Q: The target is an amino acid transport protein from a Deltaproteobacteria bacterium: MSFSWSSLAAGFFFGVWGMFLIKRAKRESHLPSLLIGLALIVYPYLVENSYALWGIGFGLLFAAYRLAKY

The starting antibody Fv, numbered sequentially along each chain, is: VH: QVQLVQSGAEVRKPGASVTVSCKTSGYTSTMYAIVWVRQAPGQGLEWMGVIDMLGGRPYFAQKFKGRVTLTRDTSTSTVFMELSSLRSDDTAIYYCARVSIYYIDGSFIGILPFWGQGTLVTVSS VL: DIVMTQSPLSLPVTPGEAASISCRSSQSVLDSNGNNFLDWYLQKPGQSPQLLIYLASRRYTGVPHRFSGSGSGTEFTLKISRVEAEDVGVYYCMQNLDPFTFGQGTKVEIK

Folding the sequences together gives this model.
């Protein structure tokens, strides 16, 4: 079972953050944010479990938060 | 208002492929998904697949896996549904519908309030 | 896949009378949060489907109050309290808990 409304919602939520991070990373030349932003857009293609989608997505956002200091 | 406009009717021979487009008009963003549903003449509705416009991730009904390809072009707000290896029983009206997702009582819930006008695909020998 | 079975498949009605359409699922469409993933659509002759009811009982915006939905788990009912001429068409139930399946449709027509 690969489709669920929760998975679709996660894709939208983390995709918006991914696009935001990419845009900001290009403006500020910040490679970690660029890589995490790309990961947020791509990872939903690789993950089928709805809990994992939300967990990994928030994990990536937390990583972006921690790495923004650098 | 959101409107979905589909491409025109198509006629194909068995074994060929067909592509139906679905364009969202009006103000749009990339934060939506398009569901494809078909209806054979005099028959009911049958889900084929769904694609999100942001990431372009498709999901397919098991019956159509391997024969259906869903792609999107975000710059034109258009989704393309390609059905290959056509058979006479693929003769149907093909609809696109735009998903609205709600969060209600702890659940994400998808509904289909906006539908295209339908595209007749005729497969005849 | 969750199979959706509607009854009756044909429902001739006199204008002003009530109509009732049943929908049964092969598995429960109730999720762990108490939501029934069951929608009702109307396809008027020559038109695309239009949403009437979602979550078994909630009317979509602009849908007349004569339409009501009820049921839970595996059994659901759409009622039209006073059928009007504009209500003619084919009614479909749809589950969307485990990728979309539609019932066979119930054709409502004026006799």
């Amino acid at each position: 079972m690969s489709f669920s409304w929760s998975s679709l919602a996660a894709g939208f939520f983390f995709g918006v953050w991914g696009m935001f991070l990419i845009k900001r990373a290009k403006r500020e030349s910040h490679l970690p944010s660029l890589l995490i932003g790309l990961a947020l857009i791509v990872y939903p293609y690789l993950v089928e479990n709805s809990y994992a989608l939300w967990g990994i997505g928030f994990g990536l956002l937390f990583a972006a938060y921690r790495l923004a200091k650098y | 208002q959101v409107q979905l406009v589909q491409s025109g009717a198509e006629v194909r021979k068995p074994g060929a492929s067909v592509t139906v487009s679905c364009k969202t008009s009006g103000y749009t963003s990339t934060m939506y998904a398009i569901v494809w549903v078909r209806q054979a003449p005099g028959q009911g509705l049958e889900w084929m697949g769904v694609i999100d416009m942001l990431g372009g991730r498709p999901y397919f009904a098991q019956k159509f896996k391997g024969r259906v390809t869903l792609t999107r072009d975000t710059s034109t707000s258009t989704v393309f549904m390609e059905l290959s290896s056509l058979r006479s029983d693929d003769t149907a009206i093909y609809y696109c519908a735009r998903v609205s997702i709600y969060y209600i009582d702890g659940s994400f819930i998808g509904i289909l309030p906006f539908w295209g006008q339908g595209t007749l695909v005729t497969v005849s020998s | 896949d969750i199979v959706m079975t509607q009854s009756p498949l044909s429902l001739p009605v006199t204008p002003g009378e009530a109509a009732s359409i049943s929908c049964r699922s092969s598995q429960s469409v109730l999720d762990s949060n108490g939501n029934n993933f069951l929608d009702w659509y109307l396809q008027k002759p020559g038109q695309s489907p239009q949403l009437l009811i979602y979550l078994a009982s909630r009317r979509y915006t602009g849908v007349p109050h004569r339409f009501s939905g009820s049921g839970s788990g595996t059994e659901f009912t759409l009622k039209i309290s006073r059928v009007e001429a504009e209500d003619v068409g084919v009614y479909y139930c749809m589950q969307n808990l485990d990728p979309f399946t539609f019932g066979q449709g119930t054709k409502v027509e004026i006799k």

A: All structures and binding changes here are computed by a model rather than measured.

Q: Compare the heavy Met31→Asn variant with the starting design: which is predicted to bind more tightly?

A: The variant, which becomes the running best. In CDR-H1, methionine touches target Phe12 and Val16, while asparagine keeps only Phe12. The benefit may come from CDR-H2 resettling: heavy Gly56 gains a backbone hydrogen bond with target Gly11, and heavy Arg57 a salt bridge with target Glu48.

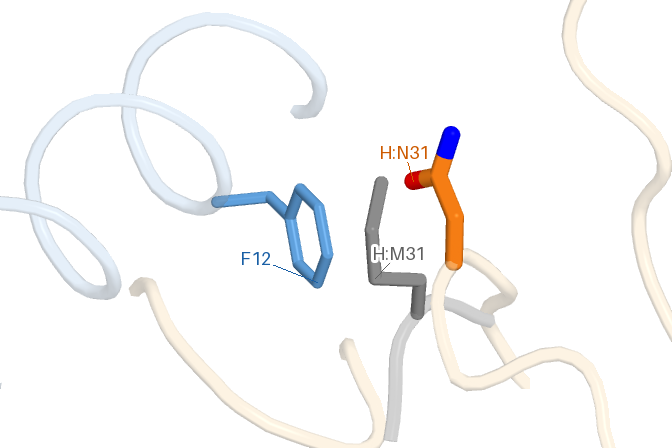
Heavy Met31→Asn beside target Phe12, with the old side chain gray, the new one orange and the target blue. Each close-up shows one of several predicted models, with close polar atoms joined by dashes; only those that persist from model to model count as bonds in the text.

Q: In the model, do heavy Pro58→Thr and light Pro99→Asn tighten or loosen the complex?

A: They loosen it, so neither is kept. The CDR-L3 asparagine hydrogen-bonds to the backbone of target Phe3, but CDR-H2 loses its proline's contact with target Tyr45, along with the Gly11 and Glu48 links. Proline may brace that loop, though the swaps cannot be separated.

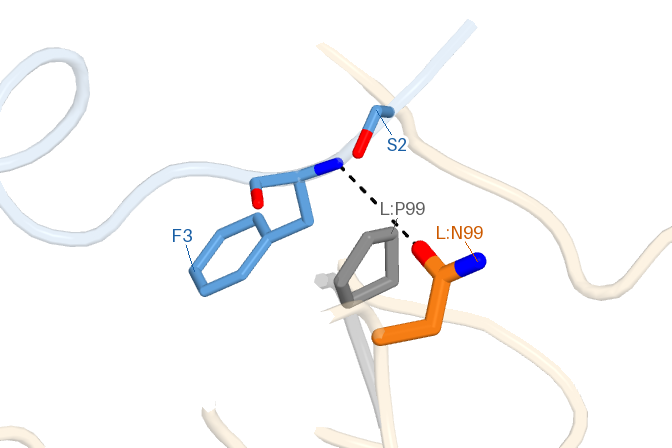
Light Pro99→Asn with target Ser2 and Phe3.

Q: With heavy Leu54→Tyr and Phe108→Thr, does the variant retain less predicted affinity than the running best?

A: No, about the same, and the running best stands. Position 54, in CDR-H2, trades target Phe12 for Met19. In CDR-H3, the smaller threonine keeps target Trp5 and Ser6 but gives up Ala9 and Trp54. Either these changes matter little or they offset each other.

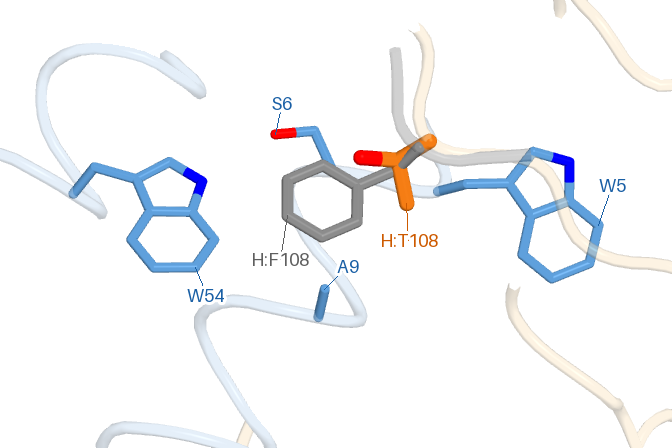
Heavy Phe108→Thr with target Trp5, Ser6, Ala9 and Trp54.

Q: Which should bind more tightly, the running best or a variant with heavy Ile101→Met and light Pro99→Trp?

A: The variant is predicted to, and both swaps carry forward. In CDR-H3, position 101 moves from target Leu8 to Trp5. Where the light-chain proline only grazed target Phe3, tryptophan lies against Ser4, Ser7 and Leu8, and its backbone hydrogen-bonds to Ser4. Light Asp31 also engages target Met1. This broader coverage plausibly outweighs lost contacts with Phe3, though neither swap can claim sole credit.

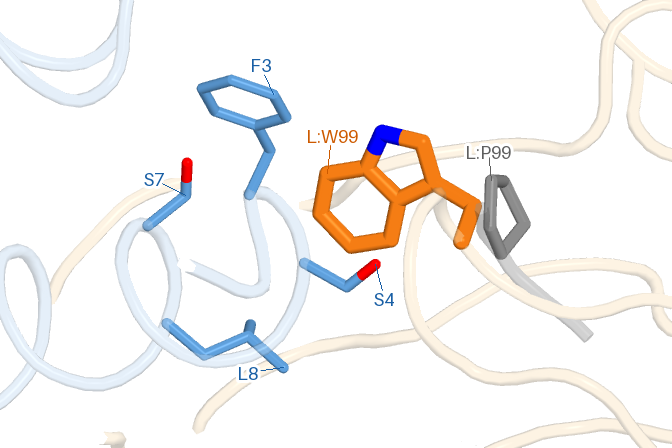
Light Pro99→Trp with target Phe3, Ser4, Ser7 and Leu8.

Q: What do heavy Ile109→Leu and Gly110→Asp do to the modelled complex?

A: They loosen it greatly and are dropped. Both original CDR-H3 residues sit at the edge of target Trp5. The variant has no reliable placement, so any explanation is inference, but a charged side chain replacing glycine could crowd that ring or distort the loop.

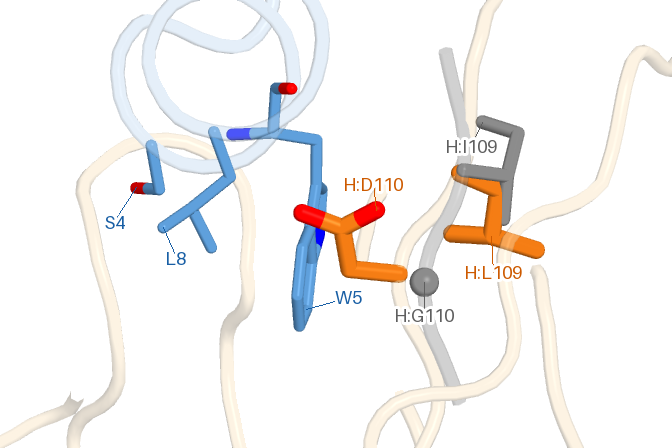
Heavy Ile109→Leu and Gly110→Asp laid onto the earlier pose, with target Ser4, Trp5 and Leu8.

Q: Does the heavy Val50→Thr variant retain less predicted affinity?

A: Yes, so valine stays. This CDR-H2 residue rests against target Leu8, whereas threonine finds no lasting partner. The binder shifts and loses the backbone bond to target Gly11. The two side chains are similar in shape, which suggests that a hydroxyl is unwelcome at this greasy spot.

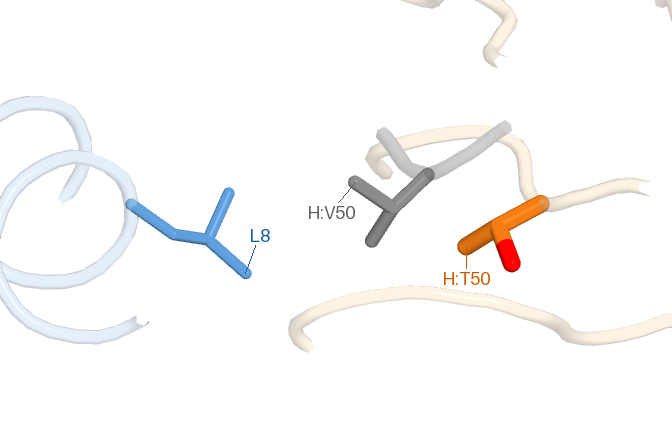
Heavy Val50→Thr with target Leu8.

Q: Set heavy Leu54→Gly plus Gly110→Leu against the running best: which has the tighter predicted binding?

A: The running best, by a wide margin, and the variant cannot be placed with confidence. One swap removes the side chain touching target Phe12, and the other adds bulk near target Trp5. Either could be responsible.

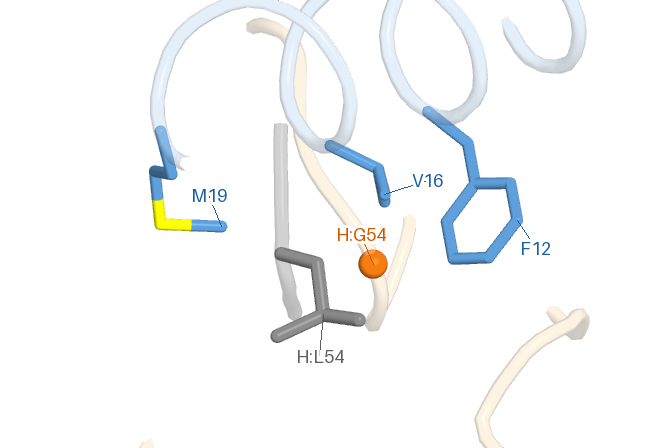
Heavy Leu54→Gly with target Phe12, Val16 and Met19.

Q: Does heavy Val99→Ile tighten or loosen the computed complex?

A: It loosens it sharply and is discarded. This CDR-H3 valine sits against target Trp5, and isoleucine leaves the binding geometry uncertain. Since it adds just one carbon, the fit around that ring is probably very snug.

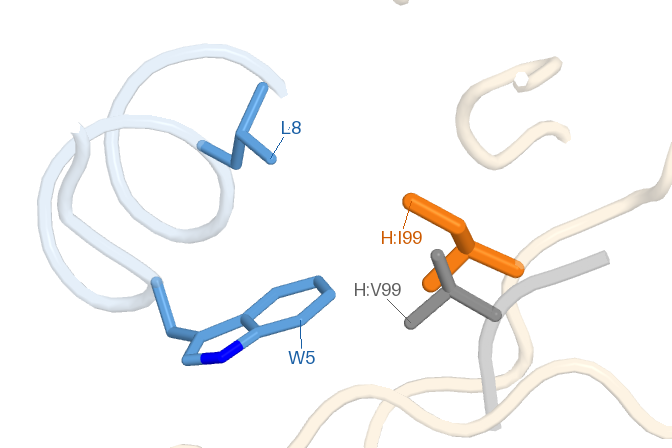
Heavy Val99→Ile with target Trp5 and Leu8.

Q: Is less affinity expected with heavy Tyr59→Phe and light Asp31→Glu?

A: Yes, far less, so neither is adopted. The CDR-H2 tyrosine touches target Leu8, and the CDR-L1 aspartate hydrogen-bonds to the backbone of target Met1. Neither replacement holds a steady contact, and the binder shifts, losing the Gly11 and Glu48 links. The missing hydroxyl, the longer acid or both may be the cause.

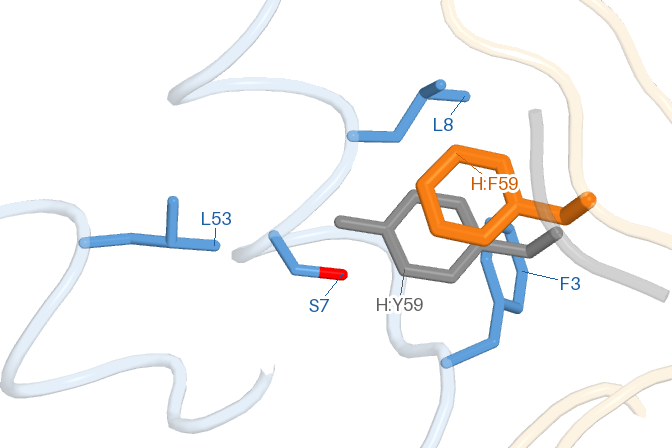
Heavy Tyr59→Phe with target Phe3, Ser7, Leu8 and Leu53.

Q: Between the heavy Asp52→Ser variant and the running best, which is modelled as the tighter binder?

A: The variant, which takes over as the running best. In CDR-H2, aspartate brushes target Leu8 and Phe12, and serine only Leu8, so contacts do not explain the gain. Removing a charge beside hydrophobic residues may lower the cost of shedding water.

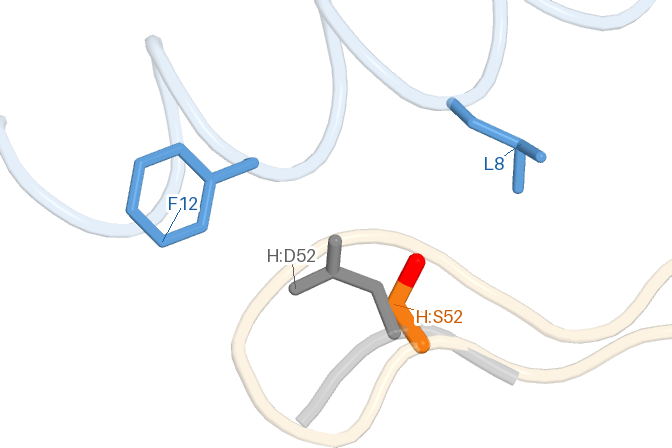
Heavy Asp52→Ser with target Leu8 and Phe12.

Q: In the model, does heavy Gly110→Met tighten or loosen the complex?

A: It loosens it severely, leaving no dependable pose, so glycine stays. This time the position changes alone. Together with the aspartate and leucine variants, that suggests there is little room for a side chain near target Trp5, or that the loop needs glycine's backbone freedom.

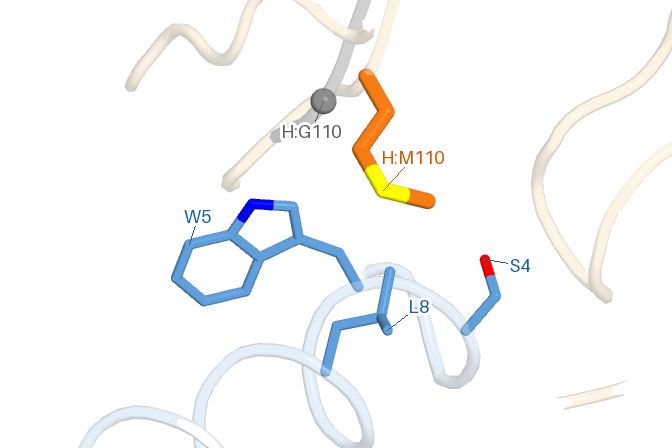
Heavy Gly110→Met with target Ser4, Trp5 and Leu8.

Q: Does the light Asn96→Ile variant retain less predicted affinity than the running best?

A: Yes, and it is set aside. This CDR-L3 asparagine hydrogen-bonds through its backbone to target Ser2, Ser4 and Trp5, and through its side chain to Trp5. Isoleucine still touches Trp5 but keeps only the backbone bond to it, and light Asp31 releases target Met1. The polar amide seems to help organize this network.

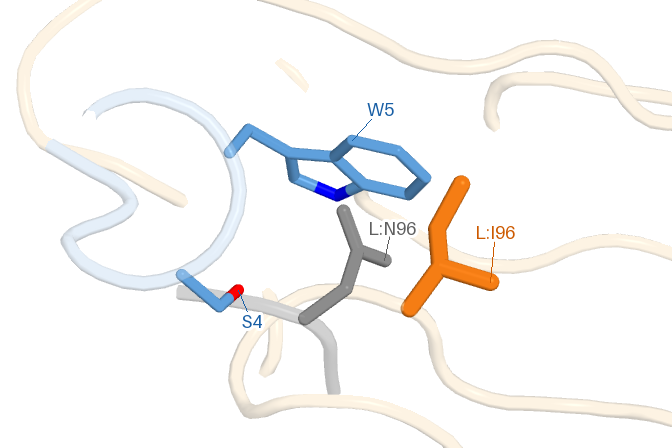
Light Asn96→Ile with target Ser4 and Trp5.

Q: Compare heavy Gly56→Lys with the running best: which is predicted to hold the target more tightly?

A: The running best, by far. Glycine lets the CDR-H2 backbone hydrogen-bond with that of target Gly11. Lysine touches Gly11 without that bond, and heavy Pro58 loses target Tyr45. A long side chain probably obstructs the close approach to the helix.

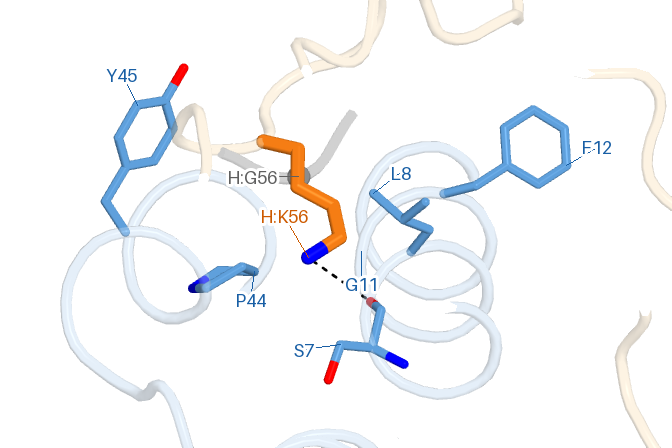
Heavy Gly56→Lys with target Ser7, Leu8, Gly11, Phe12, Pro44 and Tyr45.

Q: Do heavy Leu54→Tyr and light Phe100→His tighten or loosen the modelled complex?

A: They loosen it and are not kept. Tyrosine touches target Phe12 and Met19, just as leucine does. In CDR-L3, histidine keeps target Trp5 but loses Ser4, and light Asn96 loses its bonds to target Ser2 and Ser4. That casts suspicion on the smaller, more polar histidine, without isolating it.

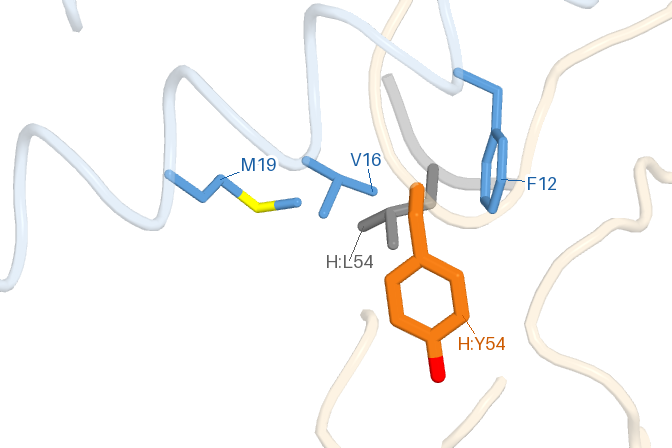
Heavy Leu54→Tyr with target Phe12, Val16 and Met19.

Q: Does a variant with heavy Leu54→Phe and Phe108→Pro retain less predicted affinity?

A: No, it holds more, and both swaps are kept. Phenylalanine at 54 extends leucine's contacts with target Phe12 and Met19 to Gly15 and Val16. Proline keeps target Trp5 and Ala9 and trades Trp54 for Ser6, while light Asn96 loses its backbone bond to Trp5. Wider hydrophobic coverage and a stiffer CDR-H3 could each contribute.

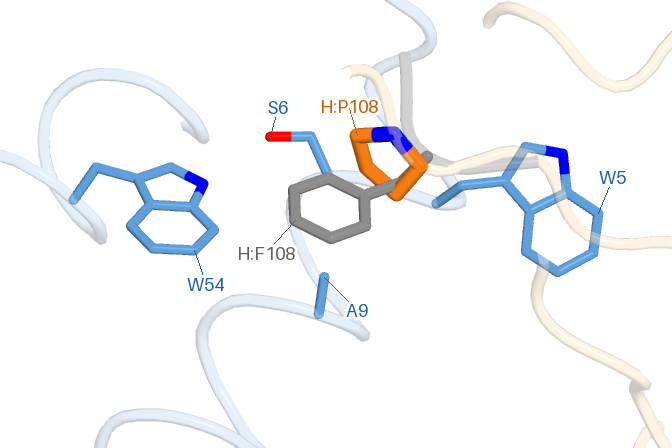
Heavy Phe108→Pro with target Trp5, Ser6, Ala9 and Trp54.

Q: Which design is best overall?

A: That last variant, with a confidently modelled interface and far better predicted binding than the start. It carries heavy Met31→Asn, Asp52→Ser, Leu54→Phe, Ile101→Met and Phe108→Pro, plus light Pro99→Trp.

Its sequence is: VH: QVQLVQSGAEVRKPGASVTVSCKTSGYTSTNYAIVWVRQAPGQGLEWMGVISMFGGRPYFAQKFKGRVTLTRDTSTSTVFMELSSLRSDDTAIYYCARVSMYYIDGSPIGILPFWGQGTLVTVSS VL: DIVMTQSPLSLPVTPGEAASISCRSSQSVLDSNGNNFLDWYLQKPGQSPQLLIYLASRRYTGVPHRFSGSGSGTEFTLKISRVEAEDVGVYYCMQNLDWFTFGQGTKVEIK

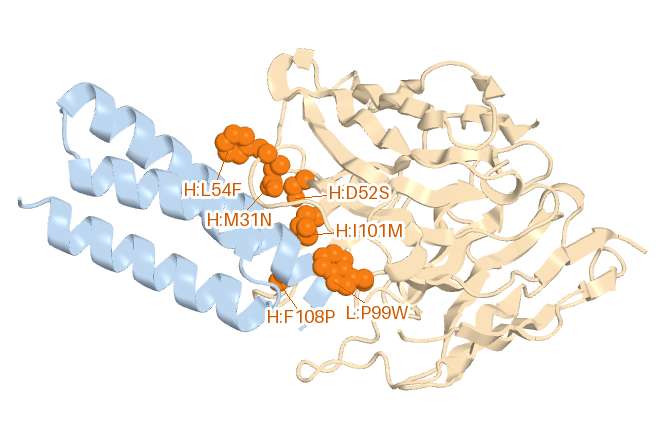
The whole final complex, with the target pale blue, the binder pale orange and side chains that differ from the start as orange spheres.

Q: What does this target want from a binder?

A: The predictions favor a close, largely hydrophobic fit around target Trp5, made by heavy Val99, Met101 and Pro108 and light Phe37 and Phe100, with glycine kept at heavy 110. The target's first few residues call for hydrogen bonds, supplied by light Asp31, Asn96 and the backbone of Leu97, while the large ring of light Trp99 covers target Ser4 and Ser7.

Along the helix, they favor nonpolar heavy Val50 and aromatic heavy Tyr59 against target Leu8, a small neutral residue at heavy 52, and glycine at heavy 56 opposite target Gly11. Heavy Phe54 spans target Phe12 to Met19, with heavy Asn31 beside Phe12, and heavy Arg57 and Pro58 rest on target Tyr45. Positions changed only in pairs are less certain.

The predictions argue against adding side chains at heavy 56 or 110, enlarging heavy 99, making heavy 50 polar, or replacing the amide at light 96 with a greasy group.